# Shaping a minibinder against a DinB-like protein

The target is a DinB-like domain-containing protein from Mycobacteriales, and the sequence used here may be a single domain of it.

Target sequence: MPLFPAAHPTERETLLEWIDDALVNARSIVHGLTADQLRARPVPSSELTLGWLILHIGQVAEGWLGRAAAAPDPLETGRSLPEAFEWAETVNRVDPGATAEEILAEYDRRCAAGLAHLRAAELDAPVPVPTEMPWFPADLAPLNGRWCAHHVLTEINRHSGHADLLREALDGRTMYDLIAEDQGIDMSYIGAWFAAHPEVPAPEW

The site includes a helical stretch bearing L81, P82, F85, E86 and E89, a loop carrying P134 and W135, and another loop around E47. The binder is a helical miniprotein of 83 residues.

Starting binder: DREDLLRRIAEARSIDELVEILLDILARRRATGEYDAELTRAIYERLGEVIEESGPDDKREAYRDFFQAVAEHDPHFAYYFLP

The predicted pose of the binder on its target:
């Protein structure tokens, strides 16, 4: 298993590799789950579900990288402010009739759109305040494409941490095991490395 | 009661009334586990009408203040709106 994405000489390709890697790893956290498991609340004190988290991660990538690609123009959503409030409550809600396949297909569509947006974006281009987010602090404007990409990466990783714990609460499975299984990564090279370096104590896990 | 909530939405004339109604919708959602799309659409449509007809001149600030008032009393609400 590669622990890290490949190094690249450009900032854009570095951001692309880190964001793509994070999106793929987040997907692995929900690997093999049914639609009912994606809707479940395995932590009673939290309203979070794995279905909401995965869709939210994809939406953040699609939306913020779409803003970067549209810059310096605002992203045109076509929503009034009341419609934006309704949209915010619904965009990441798992449809009661959706299959796990449909939920993950929507995630994959959002991820592909986001990565395409980042490929097209100018990192230095000024990004205006989102018009449909009146709660967004206007004194931060103008943002830029770089800011959007770093925000996306931060959001993916924060919510992946939530997803890791929700997955453990649901069925006891953990991040590295799921990533190895879902991505078909052979973990034996780590064991082979320790076998070749007997002077280094092997980890106890 | 769903019918009572729809009636209260239609009759609401202030932002403060809509904050109270939305908090009741959120509590109902938590208690039943059920999301009611029509109820959600109705309250945000009514919010828009109230702000246009009788809200303050700074409409963006009115929407922000509505969001903050709800989130202060139900912090889980903010999860839907955090980017």
């Amino acid at each position: 298993m590669p622990l890290f994405p490949a190094a690249h000489p450009t900032e854009r390709e570095t951001l692309l590799e880190w964001i793509d890697d994070a999106l793929v790893n987040a997907r692995s956290i929900v690997h093999g789950l049914t639609a009912d498991q994606l809707r479940a609340r395995p932590v009673p004190s939290s309203e979070l579900t794995l279905g909401w988290l995965i869709l939210h991660i994809g939406q953040v990538a699609e939306g913020w990288l779409g803003r970067a690609a549209a810059a310096p123009d605002p992203l045109e959503t076509g929503r009034s402010l009341p419609e934006a409030f309704e949209w915010a409550e619904t965009v990441n809600r798992v449809d009661p009739g959706a299959t796990a396949e449909e939920i993950l297909a929507e995630y994959d569509r959002r991820c592909a759109a986001g990565l395409a947006h980042l490929r097209a974006a100018e990192l230095d281009a000024p990004v205006p305040v989102p018009t449909e987010m009146p709660w967004f602090p206007a004194d931060l404007a103008p943002l830029n494409g770089r800011w959007c990409a770093h925000h996306v990466l931060t959001e993916i990783n924060r919510h992946s941490g939530h997803a890791d714990l929700l997955r453990e609460a649901l069925d006891g499975r953990t991040m590295y095991d799921l990533i190895a299984e879902d991505q078909g990564i052979d973990m034996s090279y780590i064991g082979a490395w320790f076998a070749a370096h007997p002077e280094v104590p092997a980890p106890e896990w | 009661d769903r019918e009572d909530l729809l009636r209260r939405i239609a009759e609401a004339r202030s932002i403060d009334e809509l904050v109270e109604i939305l908090l009741d919708i959120l509590a109902r959602r938590r208690a039943t586990g059920e999301y009611d799309a029509e109820l959600t659409r109705a309250i945000y449509e009514r919010l828009g009408e109230v702000i246009e007809e009788s809200g303050p001149d700074d409409k963006r600030e009115a929407y922000r203040d509505f969001f903050q008032a709800v989130a202060e009393h139900d912090p889980h609400f903010a999860y839907y709106f955090l980017p």

Every structure and effect described here comes from computational prediction, with no binding measured.

## The binder's tail and central helices

The first candidate combines E34D and P83G. Binder E34 lies in a loop with no lasting target contact, while the terminal P83 rests on target W64 and M133 and makes a backbone hydrogen bond to H151. The variant shows a gain in predicted affinity and becomes the running best. D34 still makes no stable contact. G83 gives up the packing but hydrogen-bonds through its backbone to both W64 and H151, and binder Y80 loses its bond to target R93. A more flexible terminus may help, although neither mutation is tested alone.

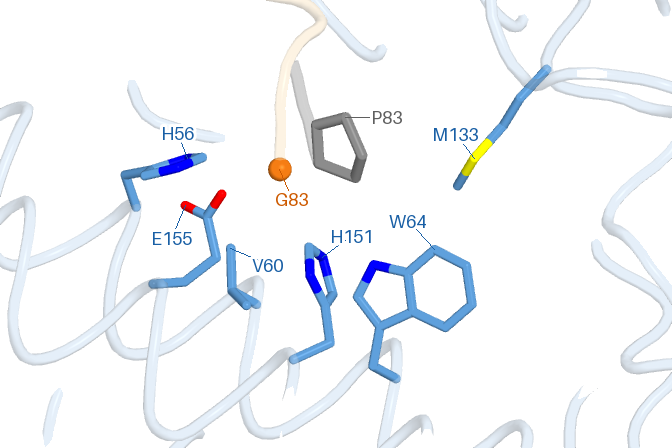
P83G near target W64, M133 and H151, with the old side chain gray, the new one orange and target residues blue. Throughout, dashed lines are the polar contacts of just the one model drawn; the discussion ignores those that don't recur across predictions.

Next come Y44Q and R64Y. Binder Y44, on helix 3, lies against target P82, F85, E86 and E89 and hydrogen-bonds to E89. Binder R64, on helix 4, touches P134 and bonds to its backbone. This candidate is predicted to bind far more loosely than the running best. The model cannot place it reliably, so the new contacts are unknown, but losing the tyrosine's broad face is a plausible cause.

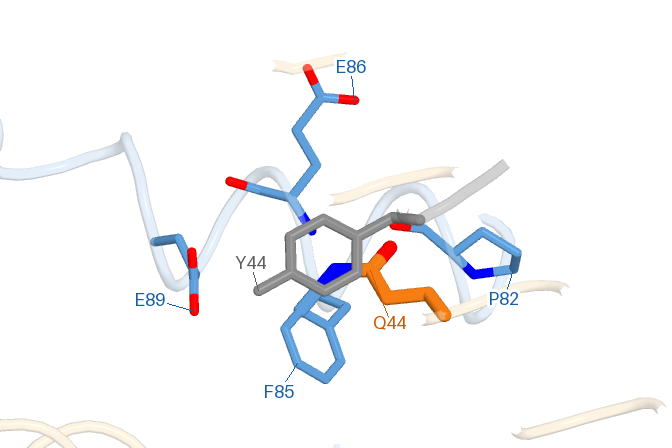
Y44Q with target P82, F85, E86 and E89.

R60I and H76Q alter a helix 4 arginine that leans on target T131 and a helix 5 histidine that leans on E47. In sum, the predicted change is neutral, and neither is kept. I60 settles against P134, while Q76 only grazes S45 and E47.

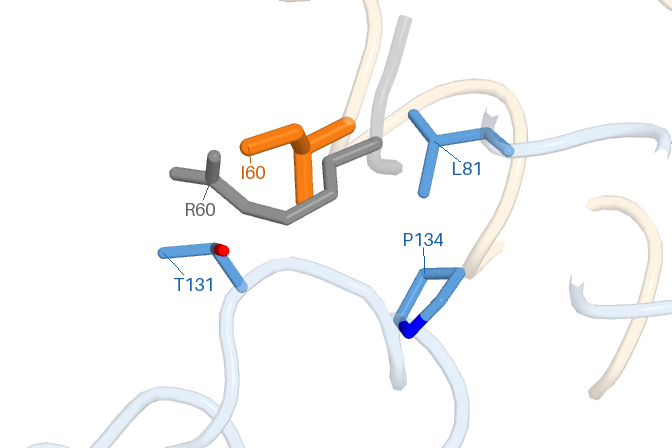
R60I with target L81, T131 and P134.

R29A removes a salt bridge from helix 2 to target E89, and R60Y again replaces the arginine beside T131. The pair does essentially nothing to predicted binding and is not retained. A29 has no persistent contact, and binder Y35 leaves target T90. Y60 touches T131 and P134 and bonds to the T131 backbone. Position 60 appears tolerant, and the R29 bridge may be dispensable.

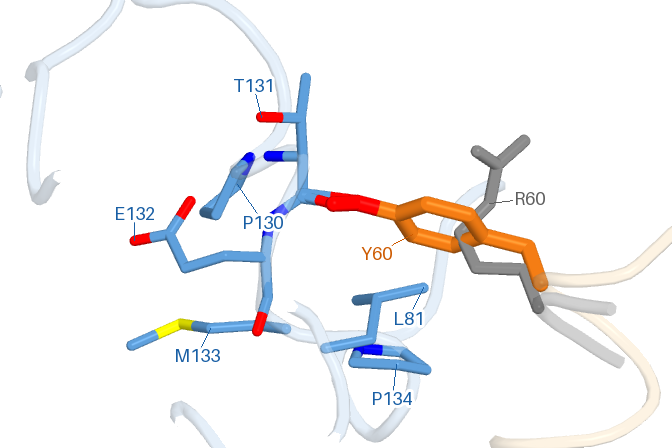
R60Y beside the target loop from P130 to P134.

L26V shortens a helix 2 residue that just brushes target E89. It accompanies Y63K, which replaces a helix 4 ring nestled among target L81, P82, F85 and P134. Modelled with the target, this variant seems a much weaker binder. No dependable pose emerges, though a charged lysine would be expected to suit that nonpolar patch poorly.

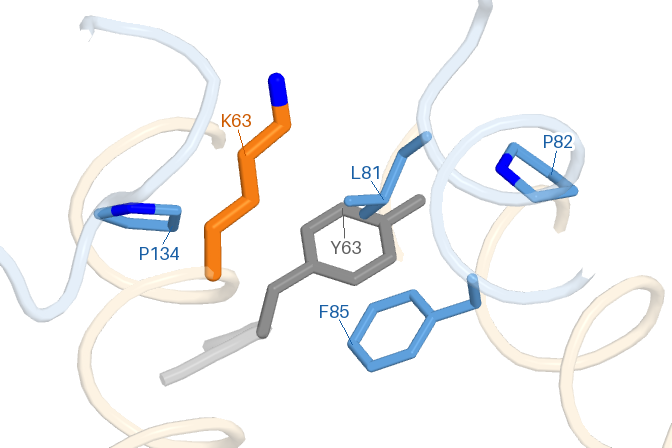
Y63K with target L81, P82, F85 and P134.

## Around target F85 and E47

R64M and F66L both lie on helix 4, where the arginine contacts target P134 and the phenylalanine rests on F85. The result is a loss of predicted affinity. M64 moves to W135 and cannot make the arginine's hydrogen bond, while L66 still reaches F85 with a smaller side chain. Either change could be responsible.

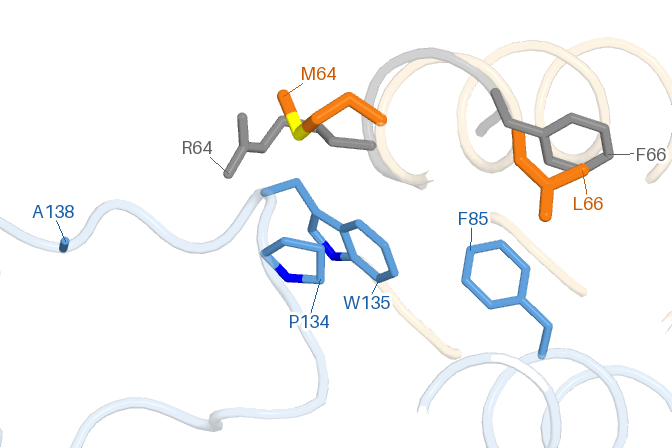
R64M and F66L with target F85, P134 and W135.

R30Y and R41Q replace arginines on helices 2 and 3 that form salt bridges with target E47 and E86, respectively. The model marks this candidate as probably looser than the running best. Both new residues touch the same glutamates without pairing charges, and binder H76 slips off E47. These acidic spots seem to favor positive partners.

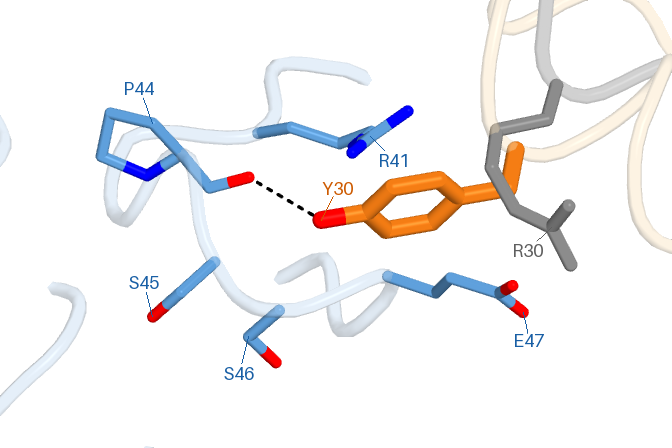
R30Y beside target R41, S45, S46 and E47.

Y44W and Y63L change both binder tyrosines that share target P82 and F85. The predicted outcome is a large setback. W44 keeps P82, F85 and E86 but loses E89 and its hydrogen bond. L63 retains only F85 and P134, and binder F66 comes away from F85. Hydrophobic character alone is apparently insufficient, and shape probably matters too.

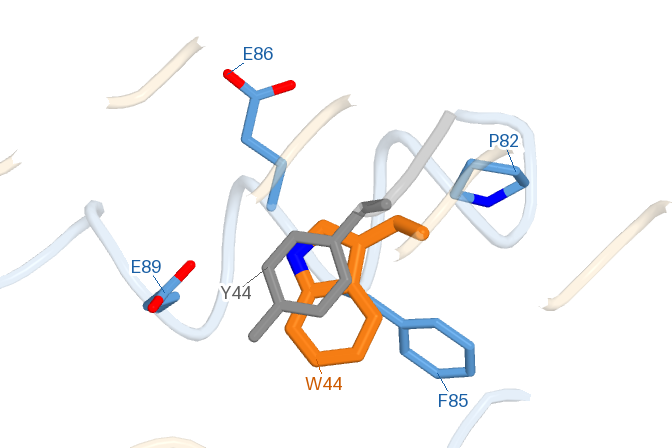
Y44W with target P82, F85, E86 and E89.

Y63E puts an acid in place of the ring spanning target L81, P82, F85 and P134, while F67W enlarges a helix 4 ring lying on F85 and W135. Together they sharply reduce predicted binding. E63 touches only L81 and P134, W67 trades W135 for P134, and binder F66 again loses F85. A charge in nonpolar surroundings and added bulk may both disturb the fit.

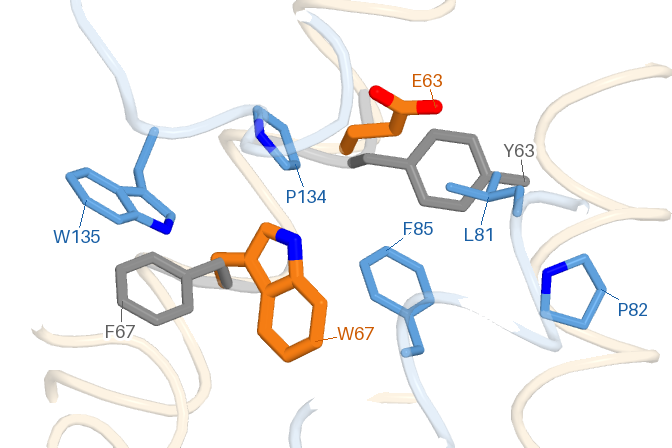
Y63E and F67W with target L81, P82, F85, P134 and W135.

Y63I revisits the same ring, now with Y80F, which removes the hydroxyl from a helix 5 tyrosine touching target W52 and E89. In the modelled complex, this variant appears to bind far more weakly. F80 loses W52. Like leucine, I63 keeps F85 and P134 but misses L81 and P82, suggesting that a branched side chain cannot span the patch.

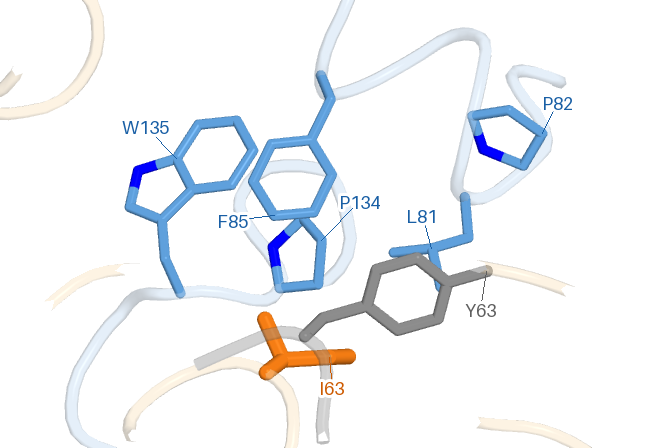
Y63I with target L81, P82, F85 and P134.

R30M removes the charge paired with target E47, and F66R replaces a ring that rests on F85. Predicted affinity falls steeply. With no trustworthy pose, the explanation is tentative: a salt bridge is forfeited just as a charge enters an aromatic cluster.

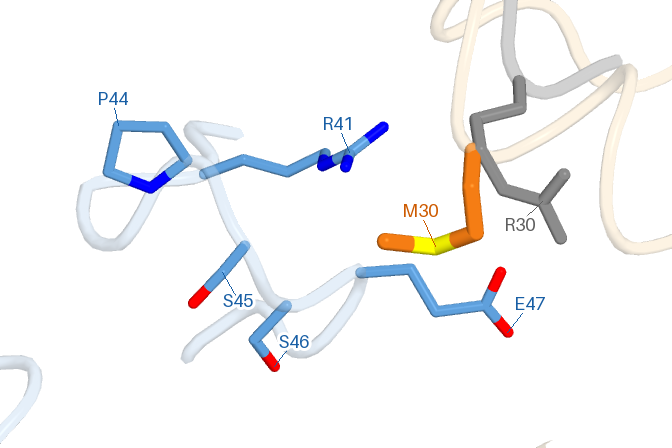
R30M beside target R41, S45, S46 and E47.

Y35H changes a loop tyrosine lying on target T90 and R93, and Y44M replaces the ring bonded to E89. This candidate is probably much looser than the running best, according to the model. H35 hydrogen-bonds to R93, but M44 shifts toward L81, abandoning E86 and E89. Binder Y63 loses P82 and F85 as the pose changes, which hints that Y44 helps set the binder's position.

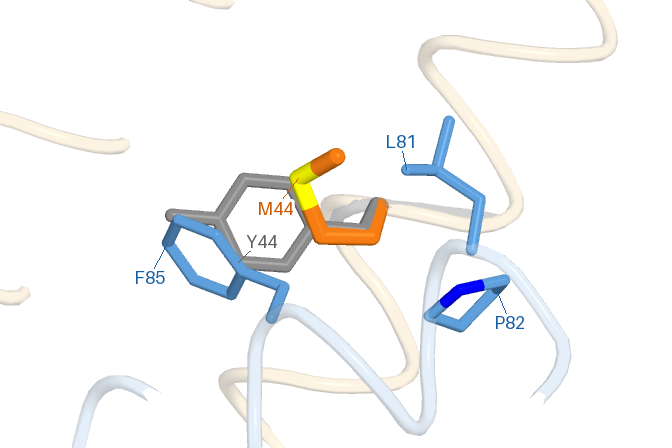
Y44M with target L81, P82 and F85, the old binder overlaid on the new pose.

## Helices 4 and 5 and the outer surface

Y63F removes the hydroxyl from the ring among target L81, P82, F85 and P134, and H76Q again replaces the histidine on E47. The prediction is an improvement, and both mutations enter the running best. F63 preserves the tyrosine's contacts. Q76 now hydrogen-bonds to the backbone of S45 and E47, and binder R60 bonds to that of M133. Phenylalanine may better suit the nonpolar patch, and glutamine the loop. Since H76Q also appeared in a neutral pair, its benefit may depend on context, and neither mutation can take sole credit.

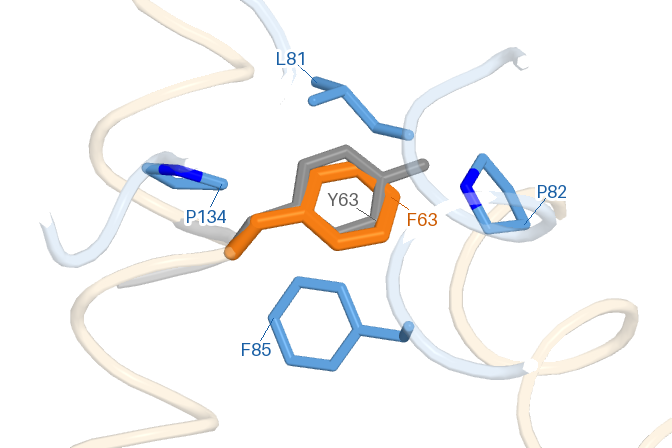
Y63F with target L81, P82, F85 and P134.

Q76M replaces that newly bonded glutamine. F81I replaces a helix 5 ring that touches target F85, A88, E89 and W135 and makes a backbone hydrogen bond to W135. The effect on predicted binding is a large reduction. M76 lies against E47 and L48 without hydrogen bonds, and I81 keeps only its packing against W135. Both losses plausibly contribute.

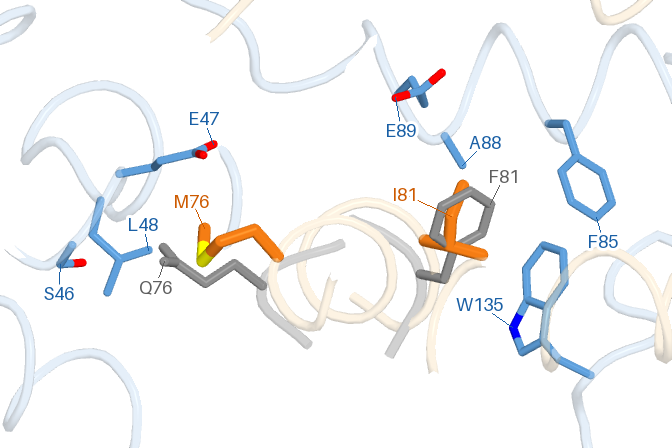
F81I and Q76M with target E47, L48, F85, A88, E89 and W135.

E53A, on helix 3, and Q68E, on helix 4, alter binder residues with no sustained target contact. The modelled variant seems no different as a binder and is not carried forward. The replacements also stay clear of the target, which likely explains the result.

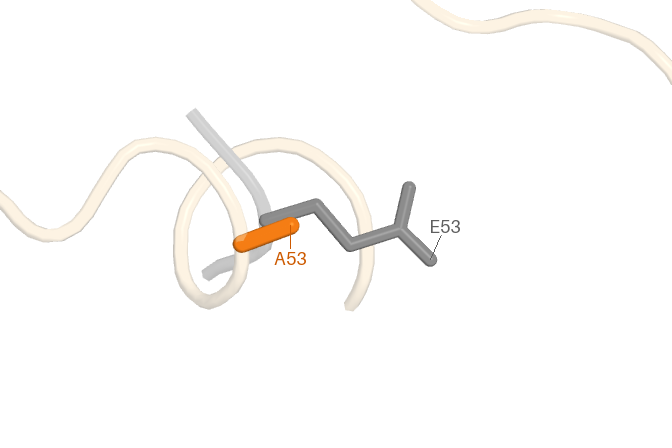
E53A, with no target residue near enough to draw.

## What the target asks of a binder

The best design overall carries E34D, Y63F, H76Q and P83G. It is predicted to bind better than the starting design, with a confidently modelled interface.

Final binder: DREDLLRRIAEARSIDELVEILLDILARRRATGDYDAELTRAIYERLGEVIEESGPDDKREAFRDFFQAVAEHDPQFAYYFLG

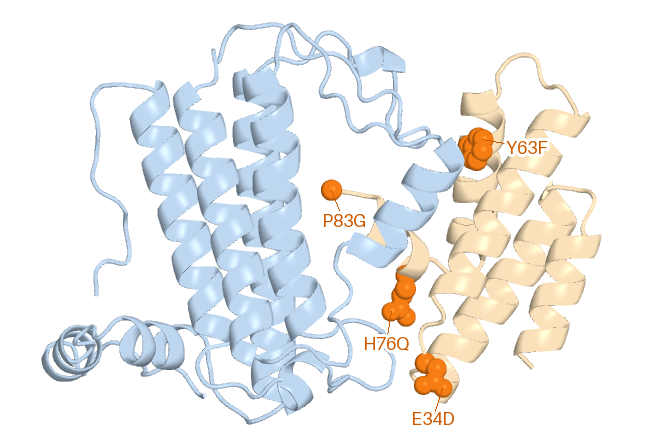
The whole final complex, with the target pale blue, the binder pale orange and side chains that differ from the start as orange spheres.

The predictions favor aromatic rings gathered around target F85: tyrosine at binder position 44, where it also bonds to E89, and phenylalanine at 63, 66, 67 and 81. Around this core, they favor arginines at 30 and 41 facing target E47 and E86, glutamine at 76 against the loop backbone, and a terminal glycine near W64 and H151. Binder Y35, R64 and Y80 seem worth keeping, while positions 29, 53, 60 and 68 appear more forgiving.

Because the mutations come in pairs, these individual preferences remain inferences. The predictions most consistently disfavor candidates that replace the central rings with charged, aliphatic or bulkier side chains.